# A nanobody against a MarR-family transcriptional regulator from Pseudomonas

Target, the MarR-family transcriptional regulator (possibly one domain of it): MEAFFFGYQAFTAKADEMLERRGLSRVHQRIVFFIGRYPDLSVKELLDRLGVSKQALNMPLRQLTEMGLVQGVASPTDKRKRLLCLTPDGTSLEESLRREQVKLLQKAFAQAGEAAVDGWMAVNRALGDSRQA

Starting nanobody, numbered sequentially along the chain: QVQLVESGGGLVQAGGSLRLSCAASGFISSNGIMHWYRQAPGKEREWVAAIALEDDRTHYADSVKGRFTISRDNAKNTVYLQMNSLKPEDTAVYYCNVMNWEDDEILDSYWGQGTQVTVSS

Backbone model:
């Protein structure tokens, strides 16, 4: 239990530092992640994926738009519908955060060895499958 | 319902200055956000600067900090982009954008037609 907790803290530490330098937090990282992963995401769909209230989303989303990291685009089929996308700066931020987390994993995998990586993957797959069952 | 008209673009030598204007007509929310974007040929549209209409908070892309200044004239519903120390890489079509923002949702986003800025070396 402790290893999983401290592993997660290590996994997020560099990304949290990068976000904090910009006045941002993990909620902003989650927002840019989902907008970047799912093209043409609406605000309603973003709320559903984050599992947060509209009140909890409004200020972080506004901050991202004011900083030119996220933009709203009118739907081509419904002008009242707003689709969200990352700006190039927003994409750069999301990619840099993800790259640091990948670097940490790659270093840990190299230190732990192939058998340990296979075990780690198997455990995580089992955890993921139990949520589907 | 909101129309945006950019002006002030043109040809300028490197190191020169230009001032772009974006005149808005129609309703803009008191806490809306106005942006400048630019798009060079063959590249994606790039964010440049923003001004929050509530309190004139300003934000700039790193590539233009210290060179560009966004400002506005409330009486004329106009936003400006003062561009100093221009470089050839600033060559682009510059677009004005407004997001009408209300307390609990984004309502509308409007774009102008753009104004060409060309910086020769």
């Amino acid at each position: 239990m402790e290893a999983f907790f401290f592993g997660y803290q290590a996994f997020t530490a560099k990304a949290d530092e990068m976000l904090e330098r910009r006045g941002l937090s993990r909620v902003h990282q989650r927002i840019v992640f989902f907008i970047g992963r799912y093209p043409d995401l609406s605000v309603k769909e973003l709320l559903d994926r984050l599992g947060v209230s509209k009140q909890a989303l409004n200020m972080p989303l506004r901050q991202l738009t004011e900083m030119g990291l996220v933009q709203g685009v009118a739907s081509p089929t419904d002008k009242r519908k707003r689709l969200l996308c990352l700006t190039p700066d927003g994409t750069s931020l999301e990619e840099s955060l993800r790259r640091e987390q990948v670097k940490l994993l790659q270093k840990a995998f190299a230190q732990a060895g192939e058998a340990a990586v296979d075990g780690w993957m198997a455990v995580n797959r089992a955890l993921g499958d139990s949520r589907q069952a | 319902q909101v129309q945006l008209v950019e002006s002030g673009g043109g040809l300028v030598q490197a190191g020169g200055s230009l001032r772009l204007s974006c005149a808005a007509s129609g309703f803009i929310s008191s806490n809306g956000i106005m942006h400048w974007y630019r798009q060079a040929p063959g590249k994606e549209r790039e964010w440049v600067a923003a001004i929050a209409l509530e309190d004139d908070r300003t934000h700039y892309a790193d590539s233009v900090k210290g060179r560009f200044t966004i400002s506005r004239d409330n009486a004329k519903n106009t936003v400006y982009l003062q561009m100093n120390s221009l470089k050839p890489e600033d060559t682009a079509v510059y677009y004005c954008n407004v997001m009408n923002w209300e307390d609990d949702e984004i309502l509308d986003s409007y774009w102008g037609q753009g104004t060409q800025v060309t910086v020769s070396s």

The structures and binding effects described here are all computed predictions; none has been measured.

## CDR1, CDR2 and the CDR3 tip

Problem: The starting nanobody is the first current lead. In its CDR1, the backbone of N31 hydrogen-bonds to the target's R62, and I33 packs against the target's R62 and E66. Say whether N31Q/I33T raises binding.

Solution: It doesn't; binding is predicted to fall. The model settles on no reliable pose, so the new contacts can't be read. Threonine is smaller and more polar than isoleucine, so lost packing at 33 may contribute, but N31Q came with it. The lead is unchanged.

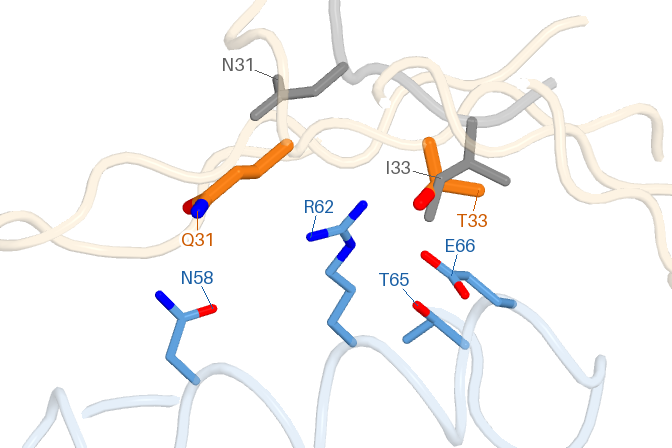
Close-up of N31Q/I33T, with the old side chains gray, the new ones orange and the target's N58, R62, T65 and E66 blue. The close-ups each come from a single predicted structure, whose polar contacts are dashed; the discussion ignores those that don't recur across predictions.

Problem: Late in CDR3, the backbone of L107 hydrogen-bonds to the target's R82, while S109 only grazes the target's G72. What happens to binding of the target when the current lead takes on L107E/S109D?

Solution: Binding probably stays level. E107 keeps the backbone bond to R82, and D109 forms a new salt bridge with that same arginine. D108 already pairs with R82, so a further acid may add little. The mutations are not carried forward.

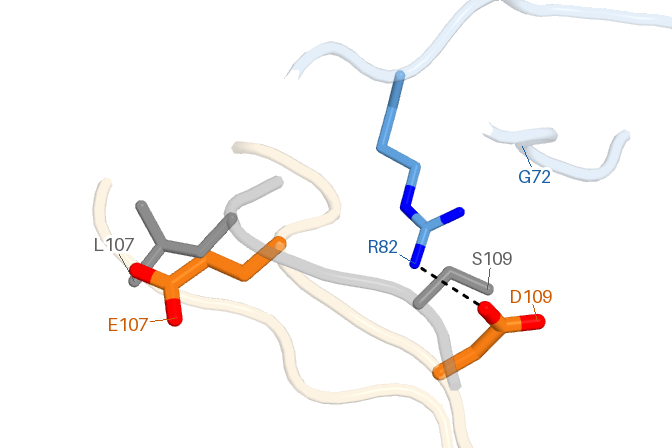
Close-up of L107E/S109D near the target's G72 and R82.

Problem: The next design returns to N31, whose backbone bonds to the target's R62, and to S109, which sits lightly by G72. Is N31D/S109N expected to increase the affinity of the binder for the target?

Solution: Yes, an increase is expected. D31 keeps the backbone bond to R62, and N109 makes only light contact with Q71 and G72. Elsewhere, the backbone of the binder's W47 gains a hydrogen bond to the target's D89. These modest changes don't clearly explain the gain, nor do they show which mutation matters. Both enter the current lead.

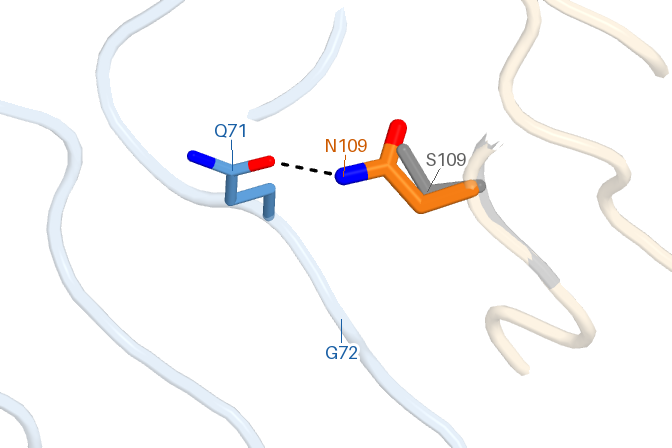
Close-up of S109N beside the target's Q71 and G72, with the old binder laid onto the new pose.

Problem: In CDR2, R57 forms a salt bridge with the target's E66 but also lies near the like-charged R62. In CDR1, G32 lightly touches R62. Tag the G32A/R57D variant of the current lead with one of: better, worse, tie.

Solution: Worse, and by a wide margin in the predictions. No dependable pose emerges. Reversing the charge at 57 removes the partner for E66 and probably sets two acids against each other, though G32A may share the blame. The lead stays as it was.

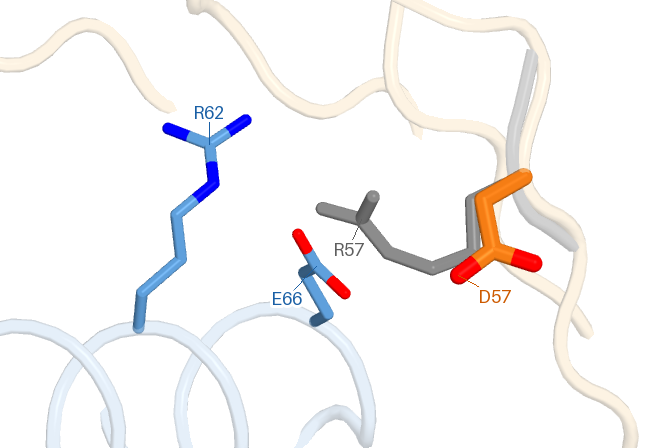
Close-up of R57D near the target's R62 and E66, with the variant laid onto the earlier design's pose.

## CDR3 between the helix and the strands

Problem: In the current lead, the L107 backbone bonds to the target's R82, and the D108 side chain forms a salt bridge with the same residue. Does L107G/D108F reduce binding to the target?

Solution: No, it is predicted to increase it. F108 now packs across V73, A74, R80, K81 and R82, while G107 lightly touches G72 and R82. The binder's E105 gains a salt bridge with R82, I106 packs on L84, and M99 moves from T65 to G72. A hydrogen bond from D104 to N58 is lost. The broad aromatic surface of F108 probably helps, but its share can't be separated from that of G107. Both mutations join the lead.

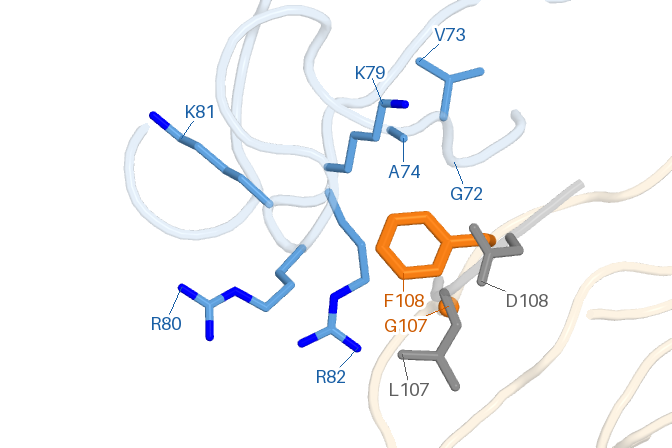
Close-up of L107G/D108F with the target's G72, V73, A74, K79, R80, K81 and R82.

Problem: M99 in CDR3 now packs on the target's Q71 and G72. D56 in CDR2 has no steady contact with the target. Say whether D56G/M99Q raises binding.

Solution: It does, according to the model. The Q99 side chain packs on T65 and hydrogen-bonds to the backbone of G72, whereas I106 gives up its packing on T65. G56 still has no steady contact. Glutamine's ability to hydrogen-bond, which methionine's side chain largely lacks, is a plausible reason, although D56G is not isolated. The current lead now carries both.

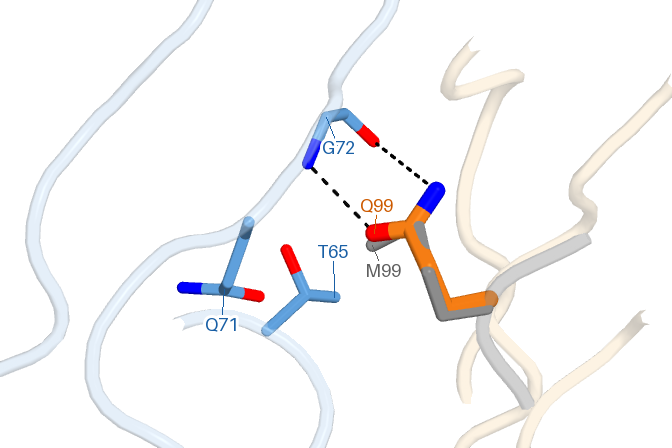
Close-up of M99Q with the target's T65, Q71 and G72.

Problem: Q99 packs on the target's T65 and bonds through its side chain to the backbone of G72. Nearby, G107 lightly touches G72, V73 and R82. What happens to binding when the current lead takes on Q99H/G107S?

Solution: Binding probably deteriorates, and severely. The model offers no trustworthy pose. Histidine is also polar, so polarity alone may not suffice at 99; its ring has a different shape from glutamine's chain. Serine also adds a side chain at 107, and the two effects can't be told apart. The lead holds.

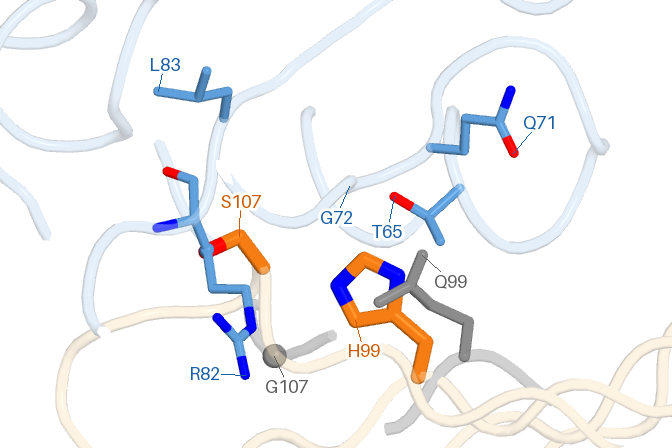
Close-up of Q99H/G107S with the target's T65, Q71, G72, R82 and L83.

Problem: W101 packs on the target's L61, R62 and T65. I106 packs on G72 and L84, and its backbone hydrogen-bonds to R82. Is W101F/I106L expected to increase the affinity of the current lead for the target?

Solution: No; a large decrease is expected. F101 retains only the packing on T65. L106 packs on T65 and G72 but loses L84 and the backbone bond to R82. A new salt bridge from the binder's E102 to R82 doesn't make up for this. Phenylalanine's smaller aromatic surface probably costs contact, with an unknown share due to I106L. Neither mutation is kept.

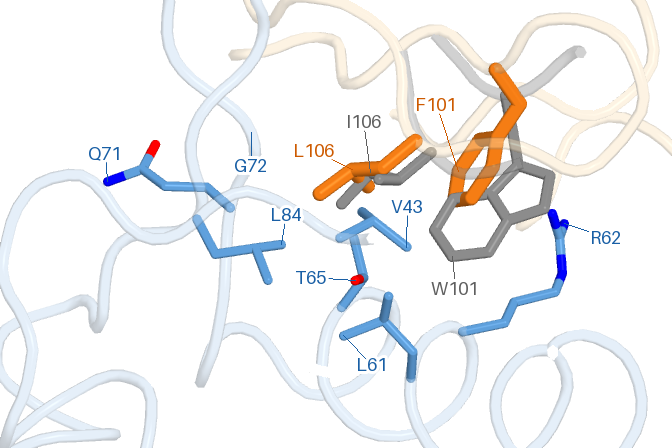
Close-up of W101F/I106L with the target's V43, L61, R62, T65, Q71, G72 and L84.

## CDR2 and the far end of CDR3

Problem: A52 in CDR2 lightly touches the target's R62 and E66. N109 in CDR3 hydrogen-bonds to Q71 and shares a backbone-to-backbone hydrogen bond with G72. Tag the A52V/N109A variant of the current lead with one of: better, worse, tie.

Solution: Tie, as modelled. V52 packs on E66. A109 packs on Q71 and keeps the backbone bond with G72, while the binder's W111 also comes to pack on Q71. These apolar contacts may offset the lost polar one. The lead remains in place.

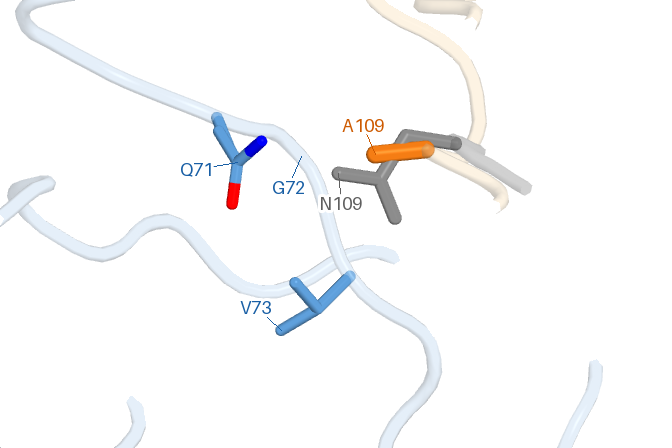
Close-up of N109A with the target's Q71, G72 and V73.

Problem: I106 packs on the target's G72 and L84 and makes a backbone hydrogen bond to R82. F108 spreads over V73, A74, R80, K81 and R82. Does I106A/F108Y reduce binding relative to the current lead?

Solution: Yes, it is predicted to reduce it. A106 touches G72, R82 and L84 only lightly. Y108 packs on A74 and K79, and its side chain bonds to the backbone of K79. Elsewhere, E102 gains a salt bridge with R82, the D103 backbone bonds to K54, and E105 packs on V43. Alanine's smaller side chain probably sacrifices packing, but the shift at 108 may matter too. The lead is kept.

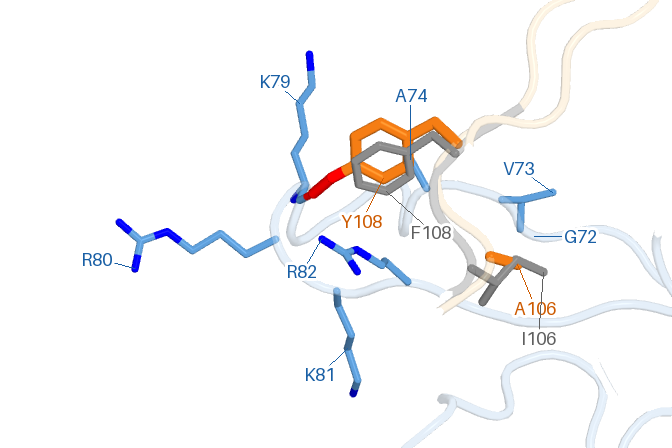
Close-up of I106A/F108Y with the target's G72, V73, A74, K79, R80, K81 and R82.

Problem: W101 lies against the target's L61, R62 and T65, and G107 sits lightly by G72, V73 and R82. Say whether W101H/G107H raises binding over the current lead.

Solution: It doesn't; a steep drop is predicted, with no pose firm enough to interpret. Histidine is smaller and more polar than tryptophan, so it probably covers L61 less well. The added bulk at 107 is a second possible cause. The lead does not change.

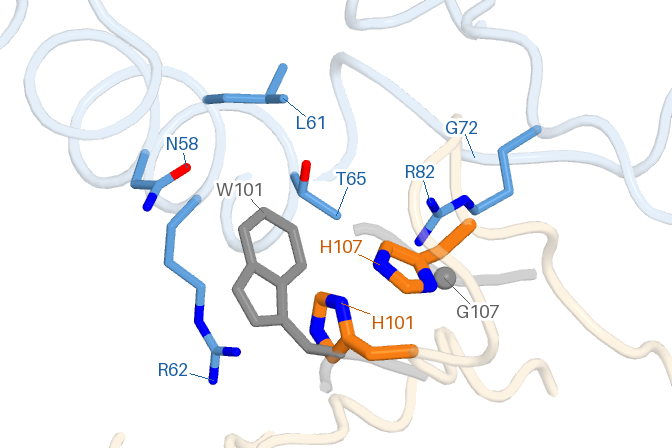
Close-up of W101H/G107H with the target's N58, L61, R62, T65, G72 and R82, the variant laid onto the earlier design's pose.

Problem: The D31 backbone hydrogen-bonds to the target's R62. I106 packs on G72 and L84, and its backbone bonds to R82. What happens to binding when the current lead carries D31G/I106V?

Solution: Binding probably stays level. Both backbone bonds survive, G31 to R62 and V106 to R82, although the packing listed for I106 is no longer seen. Valine is still apolar and only slightly smaller than isoleucine, which may be why it is tolerated. The lead stands.

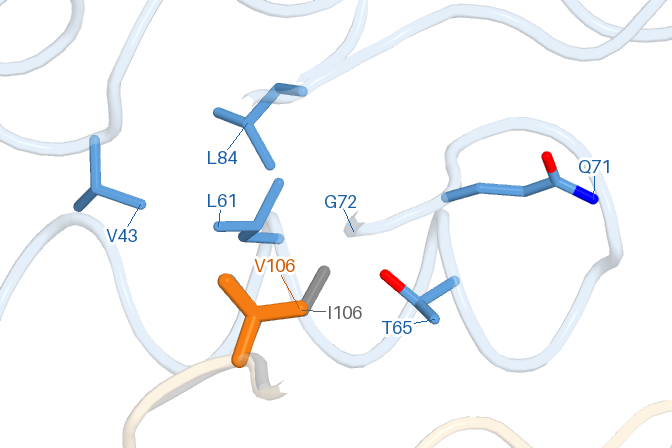
Close-up of I106V with the target's V43, L61, T65, Q71, G72 and L84.

## The CDR1 anchor and the CDR3 core

Problem: I33 packs on the target's R62, T65 and E66. Q99 packs on T65, and its side chain bonds to the backbone of G72. Is I33V/Q99A expected to increase the affinity of the current lead?

Solution: No; a large decrease is expected, and the model finds no reliable pose. Alanine can't replace the side-chain hydrogen bond of Q99, which probably hurts. Valine is also slightly smaller than isoleucine, so the loss can't be assigned to one position. The lead is retained.

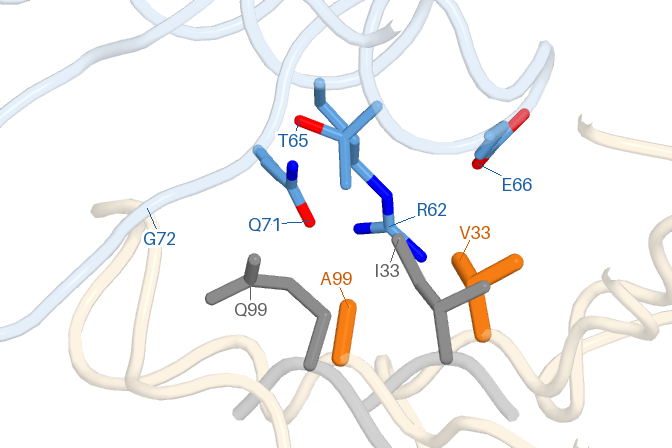
Close-up of I33V/Q99A with the target's R62, T65, E66, Q71 and G72.

Problem: The D104 backbone hydrogen-bonds to the target's N58. E105 packs on K54 and R82 and forms salt bridges with both. Tag the D104L/E105L variant of the current lead with one of: better, worse, tie.

Solution: Worse, in the model's estimate. L104 packs on K54 and N58, and L105 packs on K54 alone. W101 gains a hydrogen bond to N58, and I106 packs on Q71. Leucine has no charge to pair with K54 and R82, a likely cost, though D104L changes as well. The lead is untouched.

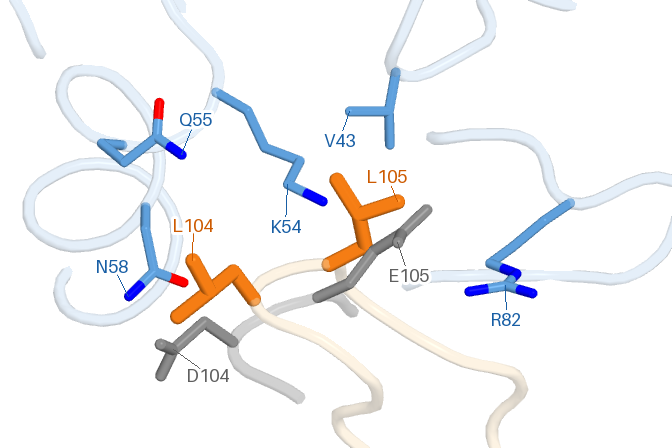
Close-up of D104L/E105L with the target's V43, K54, Q55, N58 and R82.

Problem: I33 packs on the target's R62, T65 and E66, and A52 lightly touches R62 and E66. Does I33L/A52E reduce binding relative to the current lead?

Solution: Yes, it is expected to reduce it greatly, and no clear pose results. Leucine is as apolar as isoleucine but branches differently, so shape may matter at 33. Equally, E52 would bring a negative charge near E66. The lead carries on unchanged.

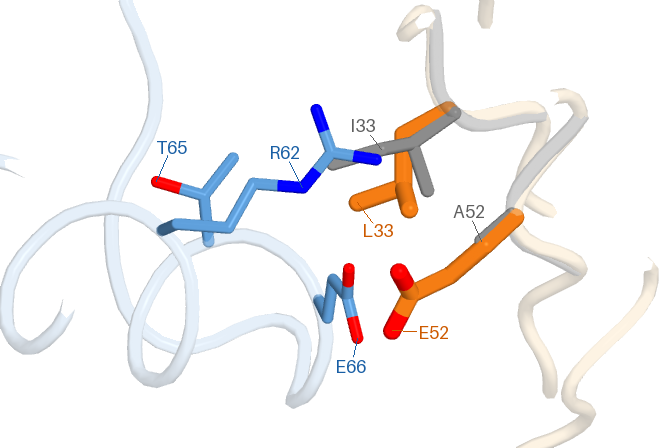
Close-up of I33L/A52E with the target's R62, T65 and E66, the variant laid onto the earlier design's pose.

Problem: W101 covers the target's L61, R62 and T65, while G107 brushes G72, V73 and R82. Say whether W101E/G107Y raises binding over the current lead.

Solution: It doesn't; binding is predicted to drop sharply, again without a pose to trust. Glutamate might attract R62, but it lacks tryptophan's broad aromatic surface, which is probably the greater loss. Tyrosine's bulk at 107 may also contribute. The lead survives.

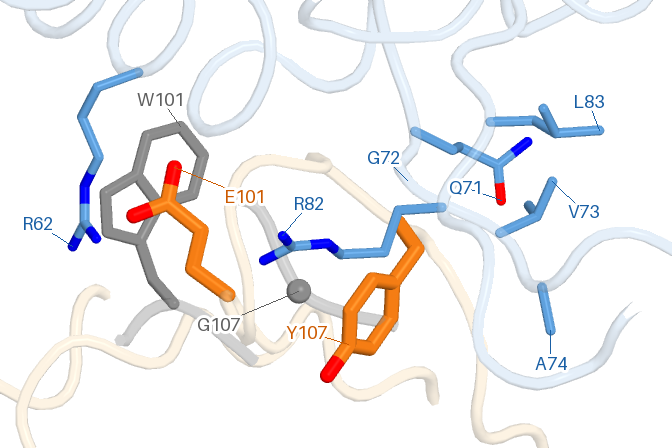
Close-up of W101E/G107Y with the target's R62, Q71, G72, V73, A74, R82 and L83, the variant laid onto the earlier design's pose.

Problem: The packing of I33 on the target's R62, T65 and E66 is tested once more, along with A52 beside R62 and E66. What happens to binding when the current lead carries I33Q/A52E?

Solution: Binding probably deteriorates badly, and the pose is uncertain. Glutamine puts a polar side chain where isoleucine packs, while E52 again brings an acid close to E66. Either could be responsible. Neither mutation is adopted.

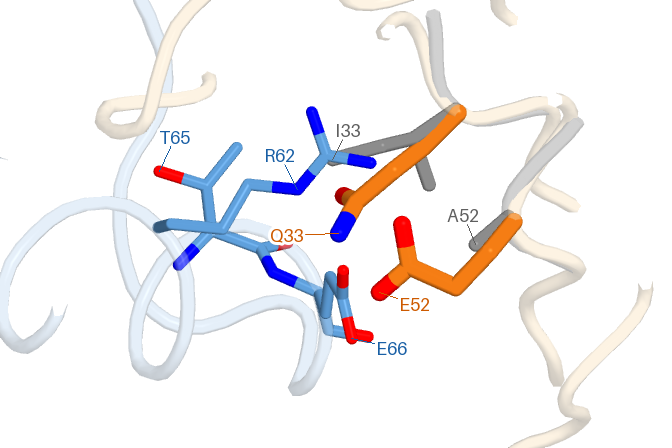
Close-up of I33Q/A52E with the target's R62, T65 and E66, the variant laid onto the earlier design's pose.

## What this target wants from a binder

The overall best is the current lead carrying N31D, D56G, M99Q, L107G, D108F and S109N, predicted to bind far better than the start: QVQLVESGGGLVQAGGSLRLSCAASGFISSDGIMHWYRQAPGKEREWVAAIALEDGRTHYADSVKGRFTISRDNAKNTVYLQMNSLKPEDTAVYYCNVQNWEDDEIGFNYWGQGTQVTVSS

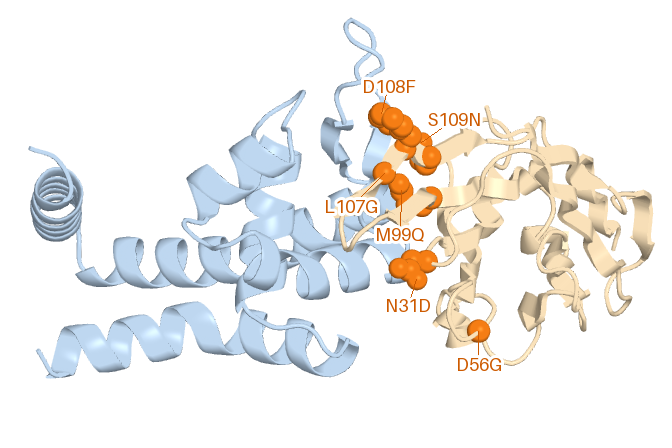
The whole final complex, with the target pale blue, the binder pale orange and the side chains that differ from the start shown as orange spheres.

The predictions favor a binder that grips the target's helix around L61 to E66 and also reaches its strands from Q71 to L84. On the helix, they favor isoleucine at 33 and tryptophan at 101. Every replacement tried at either position lowers predicted binding, though always alongside a second mutation. R57 is best left basic opposite E66, and a small apolar residue suits 52; both designs with glutamate there fare badly, but each also changes I33.

In CDR3, glutamine at 99 looks well suited to T65 and the backbone of G72, with histidine and alanine both appearing in much weaker designs. An acid at 105 suits the basic K54 and R82. Position 106 seems to want a branched apolar side chain: valine holds level, while alanine and leucine appear in losing designs. Glycine at 107 belongs to the best design, and larger residues there accompany losses, always with another mutation. Phenylalanine at 108 offers broad packing over the strands.

Positions 31 and 109 look more forgiving, perhaps because their backbone bonds can persist when the side chain changes. What to avoid, then, is shrinking or adding polarity at 33 and 101, reversing the charge at 57, or removing it at 105. Since every design changes two positions at once, single mutations would be needed to confirm each of these lessons.